Engineer: The starting design is a 67-residue minibinder against a bacterial DNA (cytosine-5-)-methyltransferase, possibly just one domain of the enzyme.

Target: MKLKFLDLFAGAGGLSEGFVRAGFCPVAHVEADQAACFTLRTRMAYHWLKSEGRAEQYNDYLYRKISRSELYSLVPDRPINSVINAEISKDSLPEIFIKTDELLDGDKLDLIIGGPPCQAYSIVGRSRDKNRMRGDSRNYLYVYYAEFLKHYRPSFFVFENVTGLLSAKDEDVIFISTI

Starting binder: SIKENLRKLSEIFNEFIEELKKVPVEELDAVQERYFNRMKEIAKKAGVSPEELQFQMDVVVEVLLDR

Folding the sequences together gives this model.
């Protein structure tokens, strides 16, 4: 049984690829940038085709013998639709949860990976505001990230910069226990 | 090494989480500051910026405030 992960702020999938190579199963990737989402979907198509012994069909795409659209037509919808093109916000969370719950199909989410780009950390100092418990502005990304942990209660989550450690056999994956 | 520093960071971060579970709400900021100071240099050696470390700590504190 493979451990299942959700990748938040997935980018082009660099962190996710480390976990896939280590044998983890991606349930969903959440990413706001459309171009990154196409990269992620193409990665999902590759992994599905490879798992079916059909990696040569990905080579056809790589060598421009078929289009991206033709590549995706060779793959079931589920791997392709597991890439959720959305900006994480108060308004988008319910739909992201619905889509992710459908992809989980009653299974446990074992870990959450990923984090926003460093420029999104500009409001870090507000955690020391004595009024933060009054429901101060819900514009902070860590508040929305916390909603995923509260909702899914995964066994672990991971610092963004651990991808290099997942590429070696017999290397321990370094996790932070959840609450 | 980066690997060794990530392991140390993970251990201290898990200790931080367990400490947060034990203290009253008014002490959470002081605990966070103390653990941030313990972790920031180890985090940098592991490639985890101080800003990313604080983000992850803020996430954990936010989760615990709802309990």
């Amino acid at each position: 049984m493979k451990l299942k992960f959700l990748d938040l702020f997935a980018g082009a999938g660099g962190l996710s690829e480390g976990f896939v190579r280590a044998g983890f199963c991606p349930v969903a990737h959440v990413e706001a940038d459309q171009a990154a989402c196409f990269t992620l979907r193409t990665r999902m198509a590759y992994h599905w085709l490879k798992s079916e012994g059909r990696a040569e069909q990905y080579n056809d795409y790589l060598y421009r013998k078929i289009s991206r659209s033709e590549l995706y037509s060779l793959v079931p919808d589920r791997p392709i639709n597991s890439v959720i093109n959305a900006e994480i916000s108060k308004d988008s969370l319910p739909e992201i949860f619905i889509k992710t719950d459908e992809l989980l199909d009653g299974d446990k989410l074992d870990l959450i990976i990923g984090g926003p780009p460093c420029q999104a950390y500009s409001i870090v100092g507000r955690s020391r505001d004595k009024n933060r418990m009054r429901g101060d502005s819900r514009n902070y990304l860590y508040v929305y990230y916390a909603e995923f942990l509260k909702h899914y209660r995964p066994s672990f989550f991971v610092f963004e910069n651990v991808t290099g450690l997942l590429s070696a056999k017999d290397e321990d994956v370094i996790f932070i226990s959840t609450i | 090494s980066i690997k060794e520093n990530l392991r140390k960071l993970s251990e201290i971060f898990n200790e931080f989480i367990e400490e947060l579970k034990k203290v009253p709400v008014e002490e959470l900021d002081a605990v966070q500051e103390r653990y941030f100071n313990r972790m920031k240099e180890i985090a940098k050696k592991a490639g985890v910026s101080p800003e990313e470390l604080q983000f992850q700590m803020d996430v954990v504190v936010e989760v615990l405030l709802d309990r």

How does it sit?

Analyst: Every structure and outcome here is computed, and nothing is measured. The binder's first helix lies along target F159, L165 and the stretch from I174 to I179. Its third helix covers target Y121, Y142, Y145, A146, F157 and F159. The interface is mostly hydrophobic, with salt bridges from binder K3 to target E171 and binder D66 to target K150. This design is our parent sequence until something outranks it.

Engineer: Would the binder bind better or worse after K21M+Q56M+D58M+R67Y?

Analyst: Far worse, by prediction. In the parent, binder K21, Q56 and D58 touch target I179, F159 and Y142 respectively, while binder R67 has no lasting partner. The new design cannot be placed reliably, so no single replacement can be blamed.

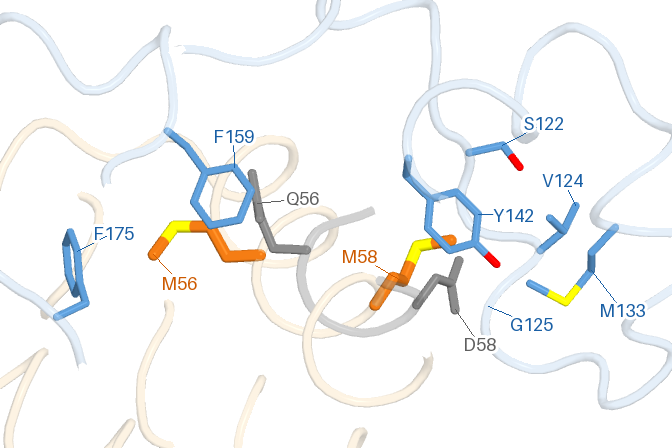
D58M and Q56M near target Y142 and F159, with old side chains gray, new ones orange and target residues blue. Throughout, dashed lines are the polar contacts of just the one model drawn; the text goes by what most predictions agree on, which may be fewer bonds.

Engineer: Would swapping the parent sequence for K3N+L53E+D58Y+R67Q improve our hit?

Analyst: No, a large predicted setback, again with no trustworthy pose. The design gives up the lysine that pairs with target E171 and puts a charge where binder L53 meets target F159. Either could be costly, but neither is isolated.

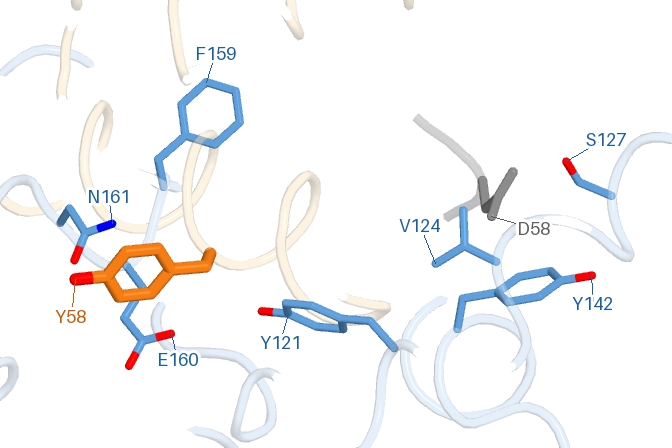
D58Y near target Y121, V124 and Y142, with the variant laid onto the earlier pose.

Engineer: Is F13M harmful or helpful?

Analyst: Harmful, the prediction says. Binder F13 rests against target F159 and I176, whereas methionine reaches only F159. Binder V59 also loses target L149. A broad, rigid ring probably spans this patch better than a flexible chain.

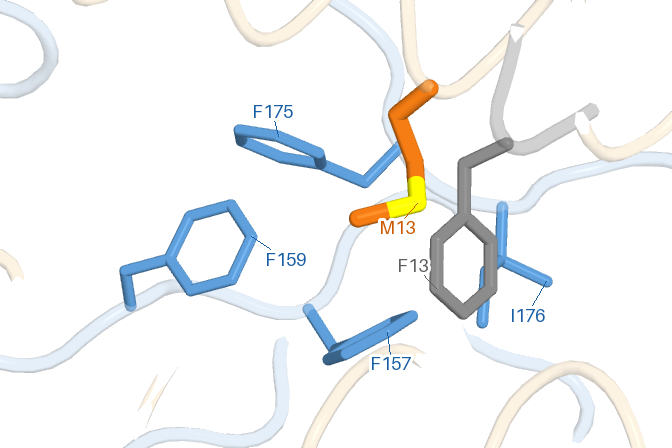
F13M beside target F159 and I176.

Engineer: Is binding worse or better with L6W?

Analyst: Predicted to be worse. Binder L6 nestles among target V162, L165 and I174, and tryptophan leaves them for F159 and N161. Binder D58 gains a hydrogen bond to target Y121 as binder E52 loses that residue. The indole may be too bulky for the leucine's niche.

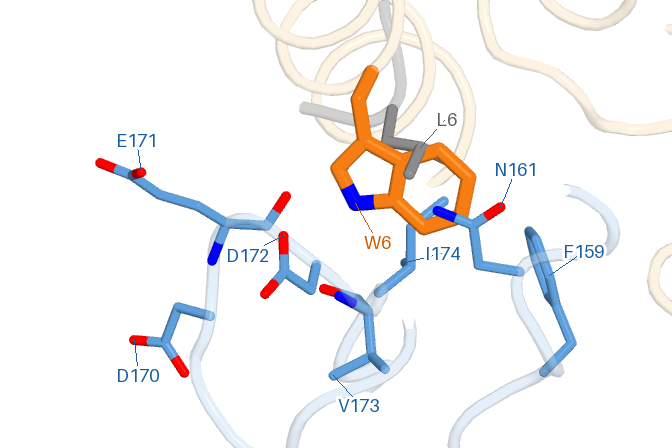
L6W near target F159, N161 and I174.

Engineer: Would it bind better or worse after N14T+D29W+D58I+R67D?

Analyst: Worse, in a different modelled pose. Binder residue 14 loses its hydrogen bond to the target S177 backbone. Binder W29 lands on target R64, and binder I58 on target Y61 and L62, away from its former partner Y142. Added hydrophobic surface may favor another patch.

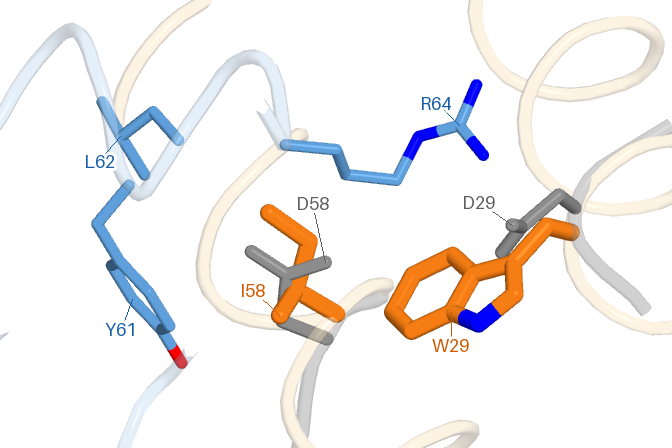
D58I and D29W by target Y61, L62 and R64, with the old binder laid onto the new pose.

Engineer: Would swapping in Q56F improve our hit?

Analyst: Yes, a predicted improvement. Binder Q56 touches only target F159, while phenylalanine reaches Y145, F157 and F159. Filling that aromatic cluster with a ring seems to outweigh the loss of binder E52's hydrogen bond to the target E160 backbone. This design becomes the parent sequence.

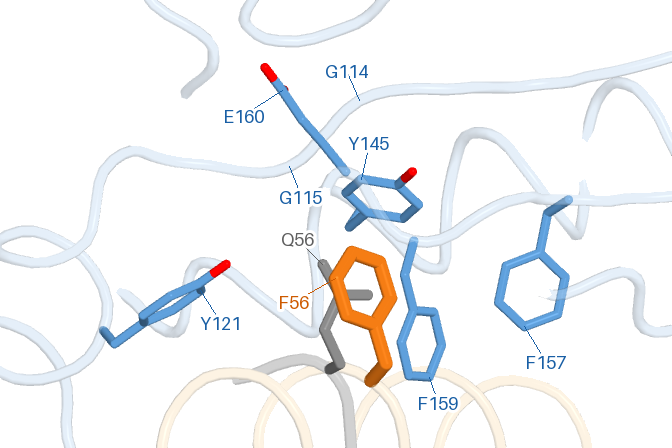
Q56F among target Y145, F157 and F159.

Engineer: Is F56L harmful or helpful?

Analyst: Very harmful, as modelled. Leucine keeps target F159 and finds I176, but lets go of Y145 and F157. The pose shifts, and binder F13 and V60 lose target F159 and F157 respectively. Being hydrophobic is apparently not enough here.

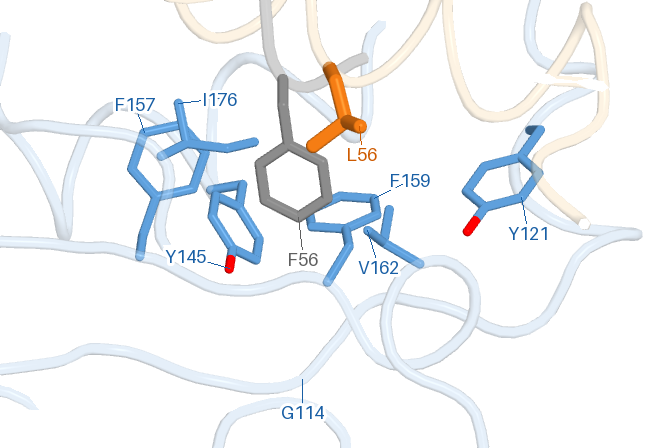
F56L near target Y145, F157, F159 and I176.

Engineer: Is binding worse or better with L6I+N14Y+V48Y+D66N?

Analyst: Worse, in the prediction. Binder Y48 extends valine's contact with target F159 to E160, N161 and I174, and binder I6 adds target D172. But binder residue 14 loses its hydrogen bond to the target backbone, and residue 66 its salt bridge to target K150. Those losses may outweigh the gains.

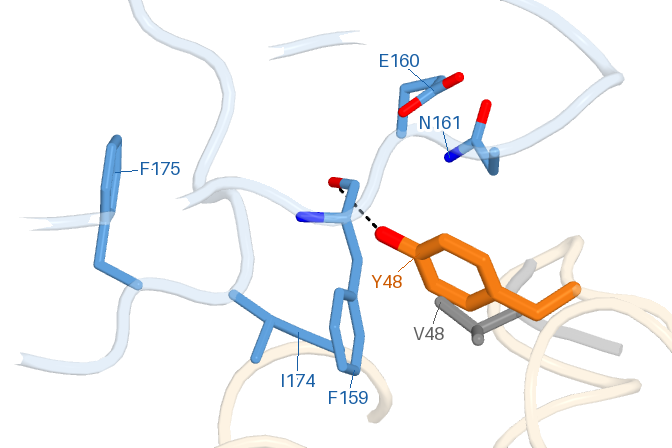
V48Y beside target F159, E160, N161 and I174.

Engineer: Would it bind better or worse after E52I?

Analyst: Neither; predicted binding is similar. Binder residue 52 trades target Y121 for P116 and C118. The pose shifts and the binder's first helix gains contacts with target I174, F175 and I176, without net benefit. The parent sequence stays.

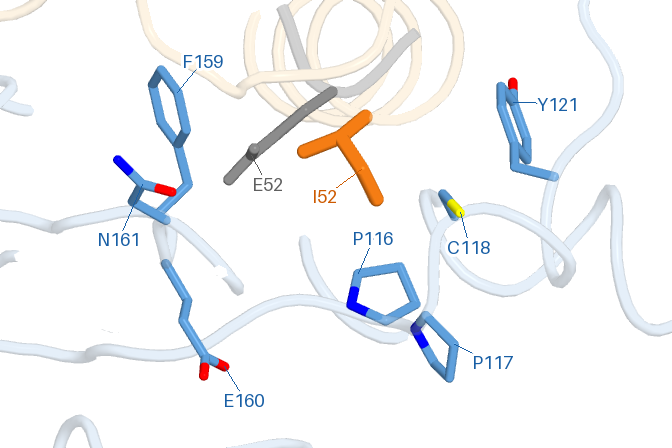
E52I near target P116, C118 and Y121.

Engineer: Would swapping in V48T improve our hit?

Analyst: No, it's predicted to be a lateral change. Threonine has nearly valine's shape and leans on target F159 as valine does. The same first-helix contacts appear as with E52I, again without moving the outcome.

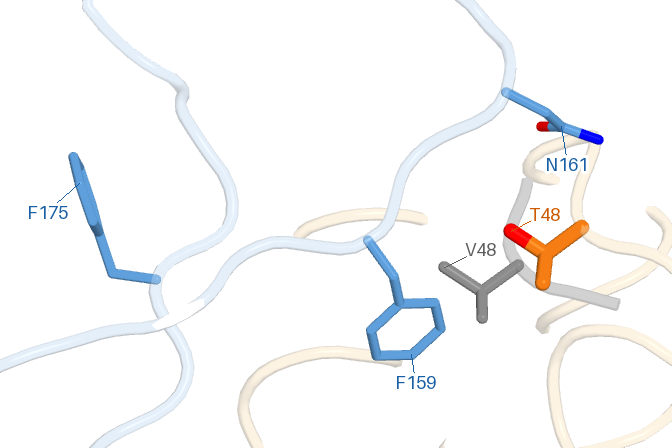
V48T beside target F159.

Engineer: Is F56A harmful or helpful?

Analyst: Severely harmful, by prediction. Alanine retains only target F159, giving up Y145 and F157. Binder F55 and V59 move onto F159 while binder F13 loses it. Taken with the glutamine and leucine, this suggests the cluster needs a ring's size and shape.

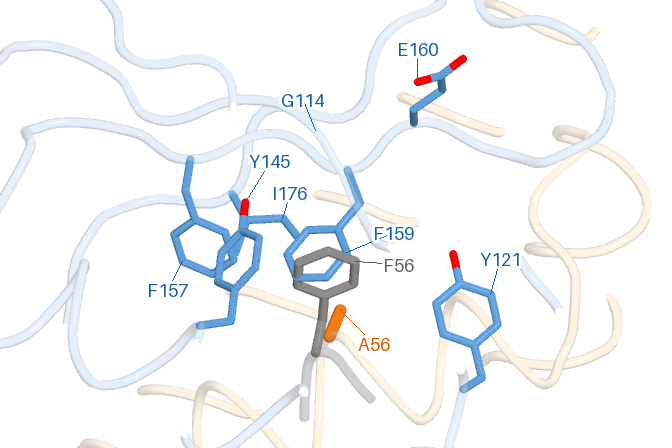
F56A near target Y145, F157 and F159.

Engineer: Is binding worse or better with R7M+E52M+V63L+R67F?

Analyst: Expected to be worse. Binder residue 63 loses target A146, and binder M52 moves from target Y121 to G115 and P116. Binder M7 has no lasting partner, and F67 only grazes target K150. The pose shifts, parting binder V60 from target F157, but the responsible replacement is unclear.

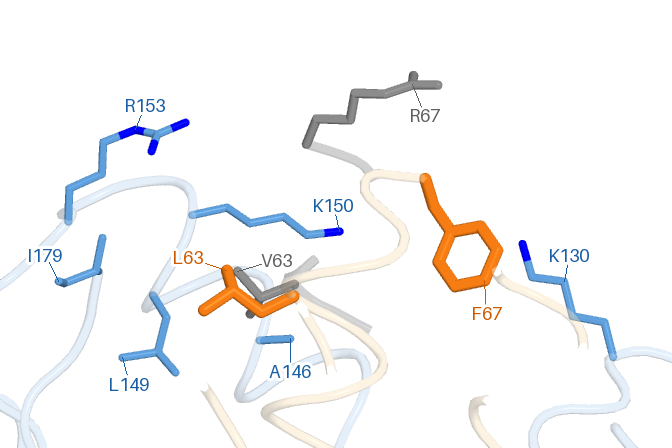
V63L and R67F near target A146, L149 and K150.

Engineer: Would it bind better or worse after D58F?

Analyst: Neither, it should be similar in the model. Binder D58 touches target Y142 and forms a salt bridge with target R128. Phenylalanine stays against both and adds V124, while binder R7 pairs with target D172. The new contacts may just offset the lost bridge.

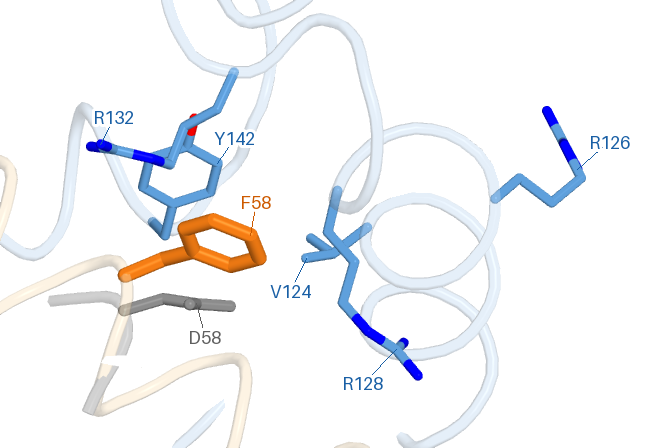
D58F beside target V124, R128 and Y142.

Engineer: Would swapping in F55W improve our hit?

Analyst: No, a sideways move by prediction. Like binder F55, tryptophan sits against target P116, Y121, L141, Y142 and Y145. The pocket seems to accept either ring without rewarding the larger one, so the parent sequence keeps phenylalanine.

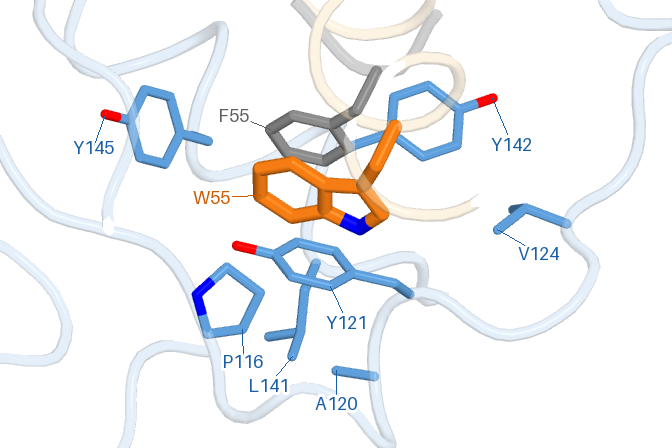
F55W among target P116, Y121, L141, Y142 and Y145.

Engineer: Is S10F harmful or helpful?

Analyst: Helpful, according to the prediction. Binder S10 touches only target F175, whereas phenylalanine settles among V158, F159, V162, I174 and I176. Binder N14 also hydrogen-bonds to the target S177 backbone. The ring probably fills a hydrophobic hollow that serine leaves open. This is the new parent sequence.

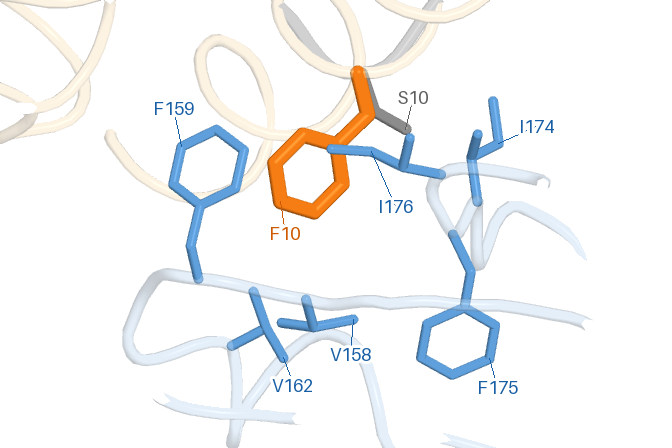
S10F among target V158, F159, V162, I174 and I176, with the old binder laid onto the new pose.

Engineer: Is binding worse or better with K3Q+E18A+E51M+D58N?

Analyst: Predicted to be better. Binder K3 merely rests on target L165, while glutamine adds V162 and hydrogen-bonds to the backbone of target N161, G164 and L165. Its amide can both donate and accept, which suits exposed backbone. Binder residue 18 remains out of contact, M51 only brushes target Y121, and N58 keeps target Y142 but loses the R128 salt bridge. Q3 is a plausible cause, though not isolated. All four replacements enter the parent sequence.

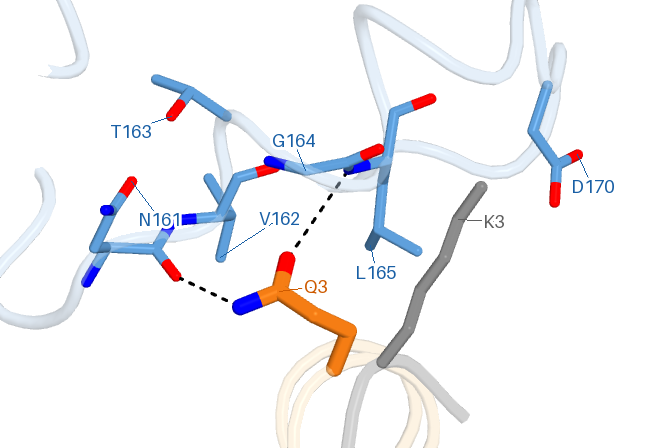
K3Q beside target N161, V162, G164 and L165.

Engineer: Would it bind better or worse after Q32V+E52V+F55L+E62M?

Analyst: Far worse, the prediction says, with no dependable pose. The design removes binder F55's ring from its aromatic pocket, along with binder E62's salt bridges to target R132 and K150. Both are suspects, but the other replacements could contribute.

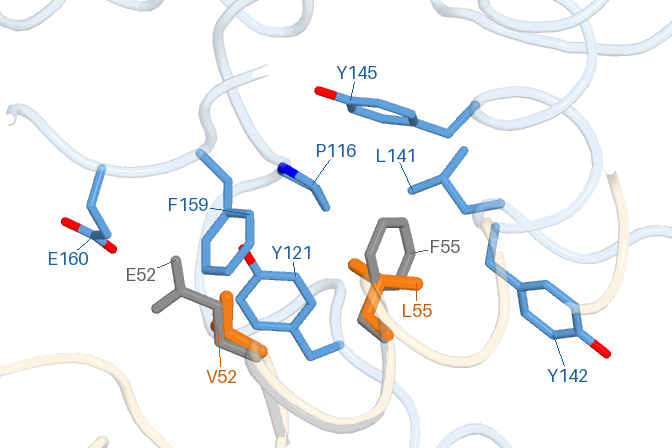
F55L and E52V near target Y121, Y142, Y145 and F159, with the variant laid onto the earlier pose.

Engineer: Would swapping in F10I improve our hit?

Analyst: No, a predicted setback. Isoleucine holds target I174 and I176 but misses V158, F159 and V162. Binder Q3 also loses its hydrogen bonds to target N161 and L165. Like serine, isoleucine seems too small to span the hollow.

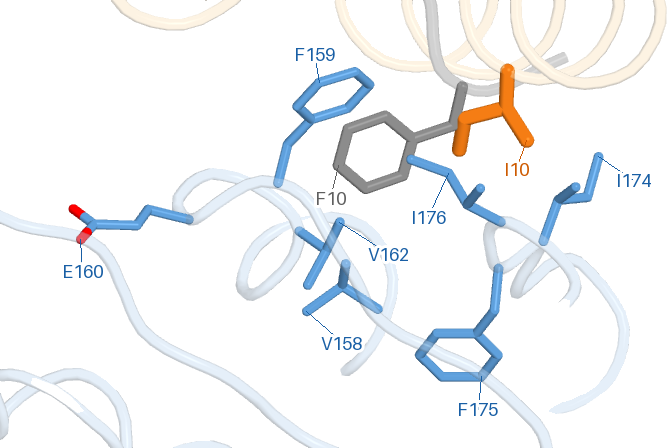
F10I near target V158, F159, V162, I174 and I176.

Engineer: Which design is best overall?

Analyst: The one carrying K3Q+S10F+E18A+E51M+Q56F+D58N. Its predicted binding is far better than the starting design's, and its interface is modelled with confidence.

Final binder: SIQENLRKLFEIFNEFIAELKKVPVEELDAVQERYFNRMKEIAKKAGVSPMELQFFMNVVVEVLLDR

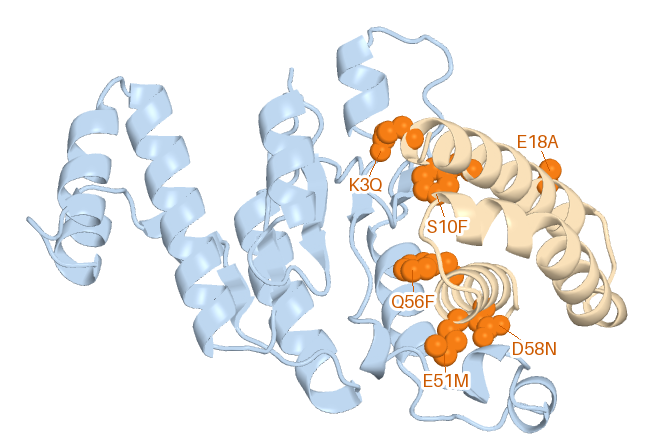
The final complex, with the target pale blue, the binder pale orange and side chains that differ from the start as orange spheres.

Engineer: What does this target want from a binder?

Analyst: The predictions favor aromatic rings around target F159. Phenylalanine at binder position 56 enters the cluster beside target Y145, and at position 10 it fills the hollow by target V162 and I176. Binder F13 bridges target F159 and I176. Binder position 55 takes phenylalanine or tryptophan, and position 6 prefers leucine to tryptophan.

Around that core, the best design has binder Q3 and N14 hydrogen-bonding to target backbone, and binder E62 pairing with target R132 and K150, though none is tested alone. Binder positions 48, 52 and 58 tolerate the single replacements tried, so extra hydrophobic contact is not automatically a gain. Above all, the predictions favor avoiding smaller or non-aromatic side chains at binder positions 10, 13 and 56.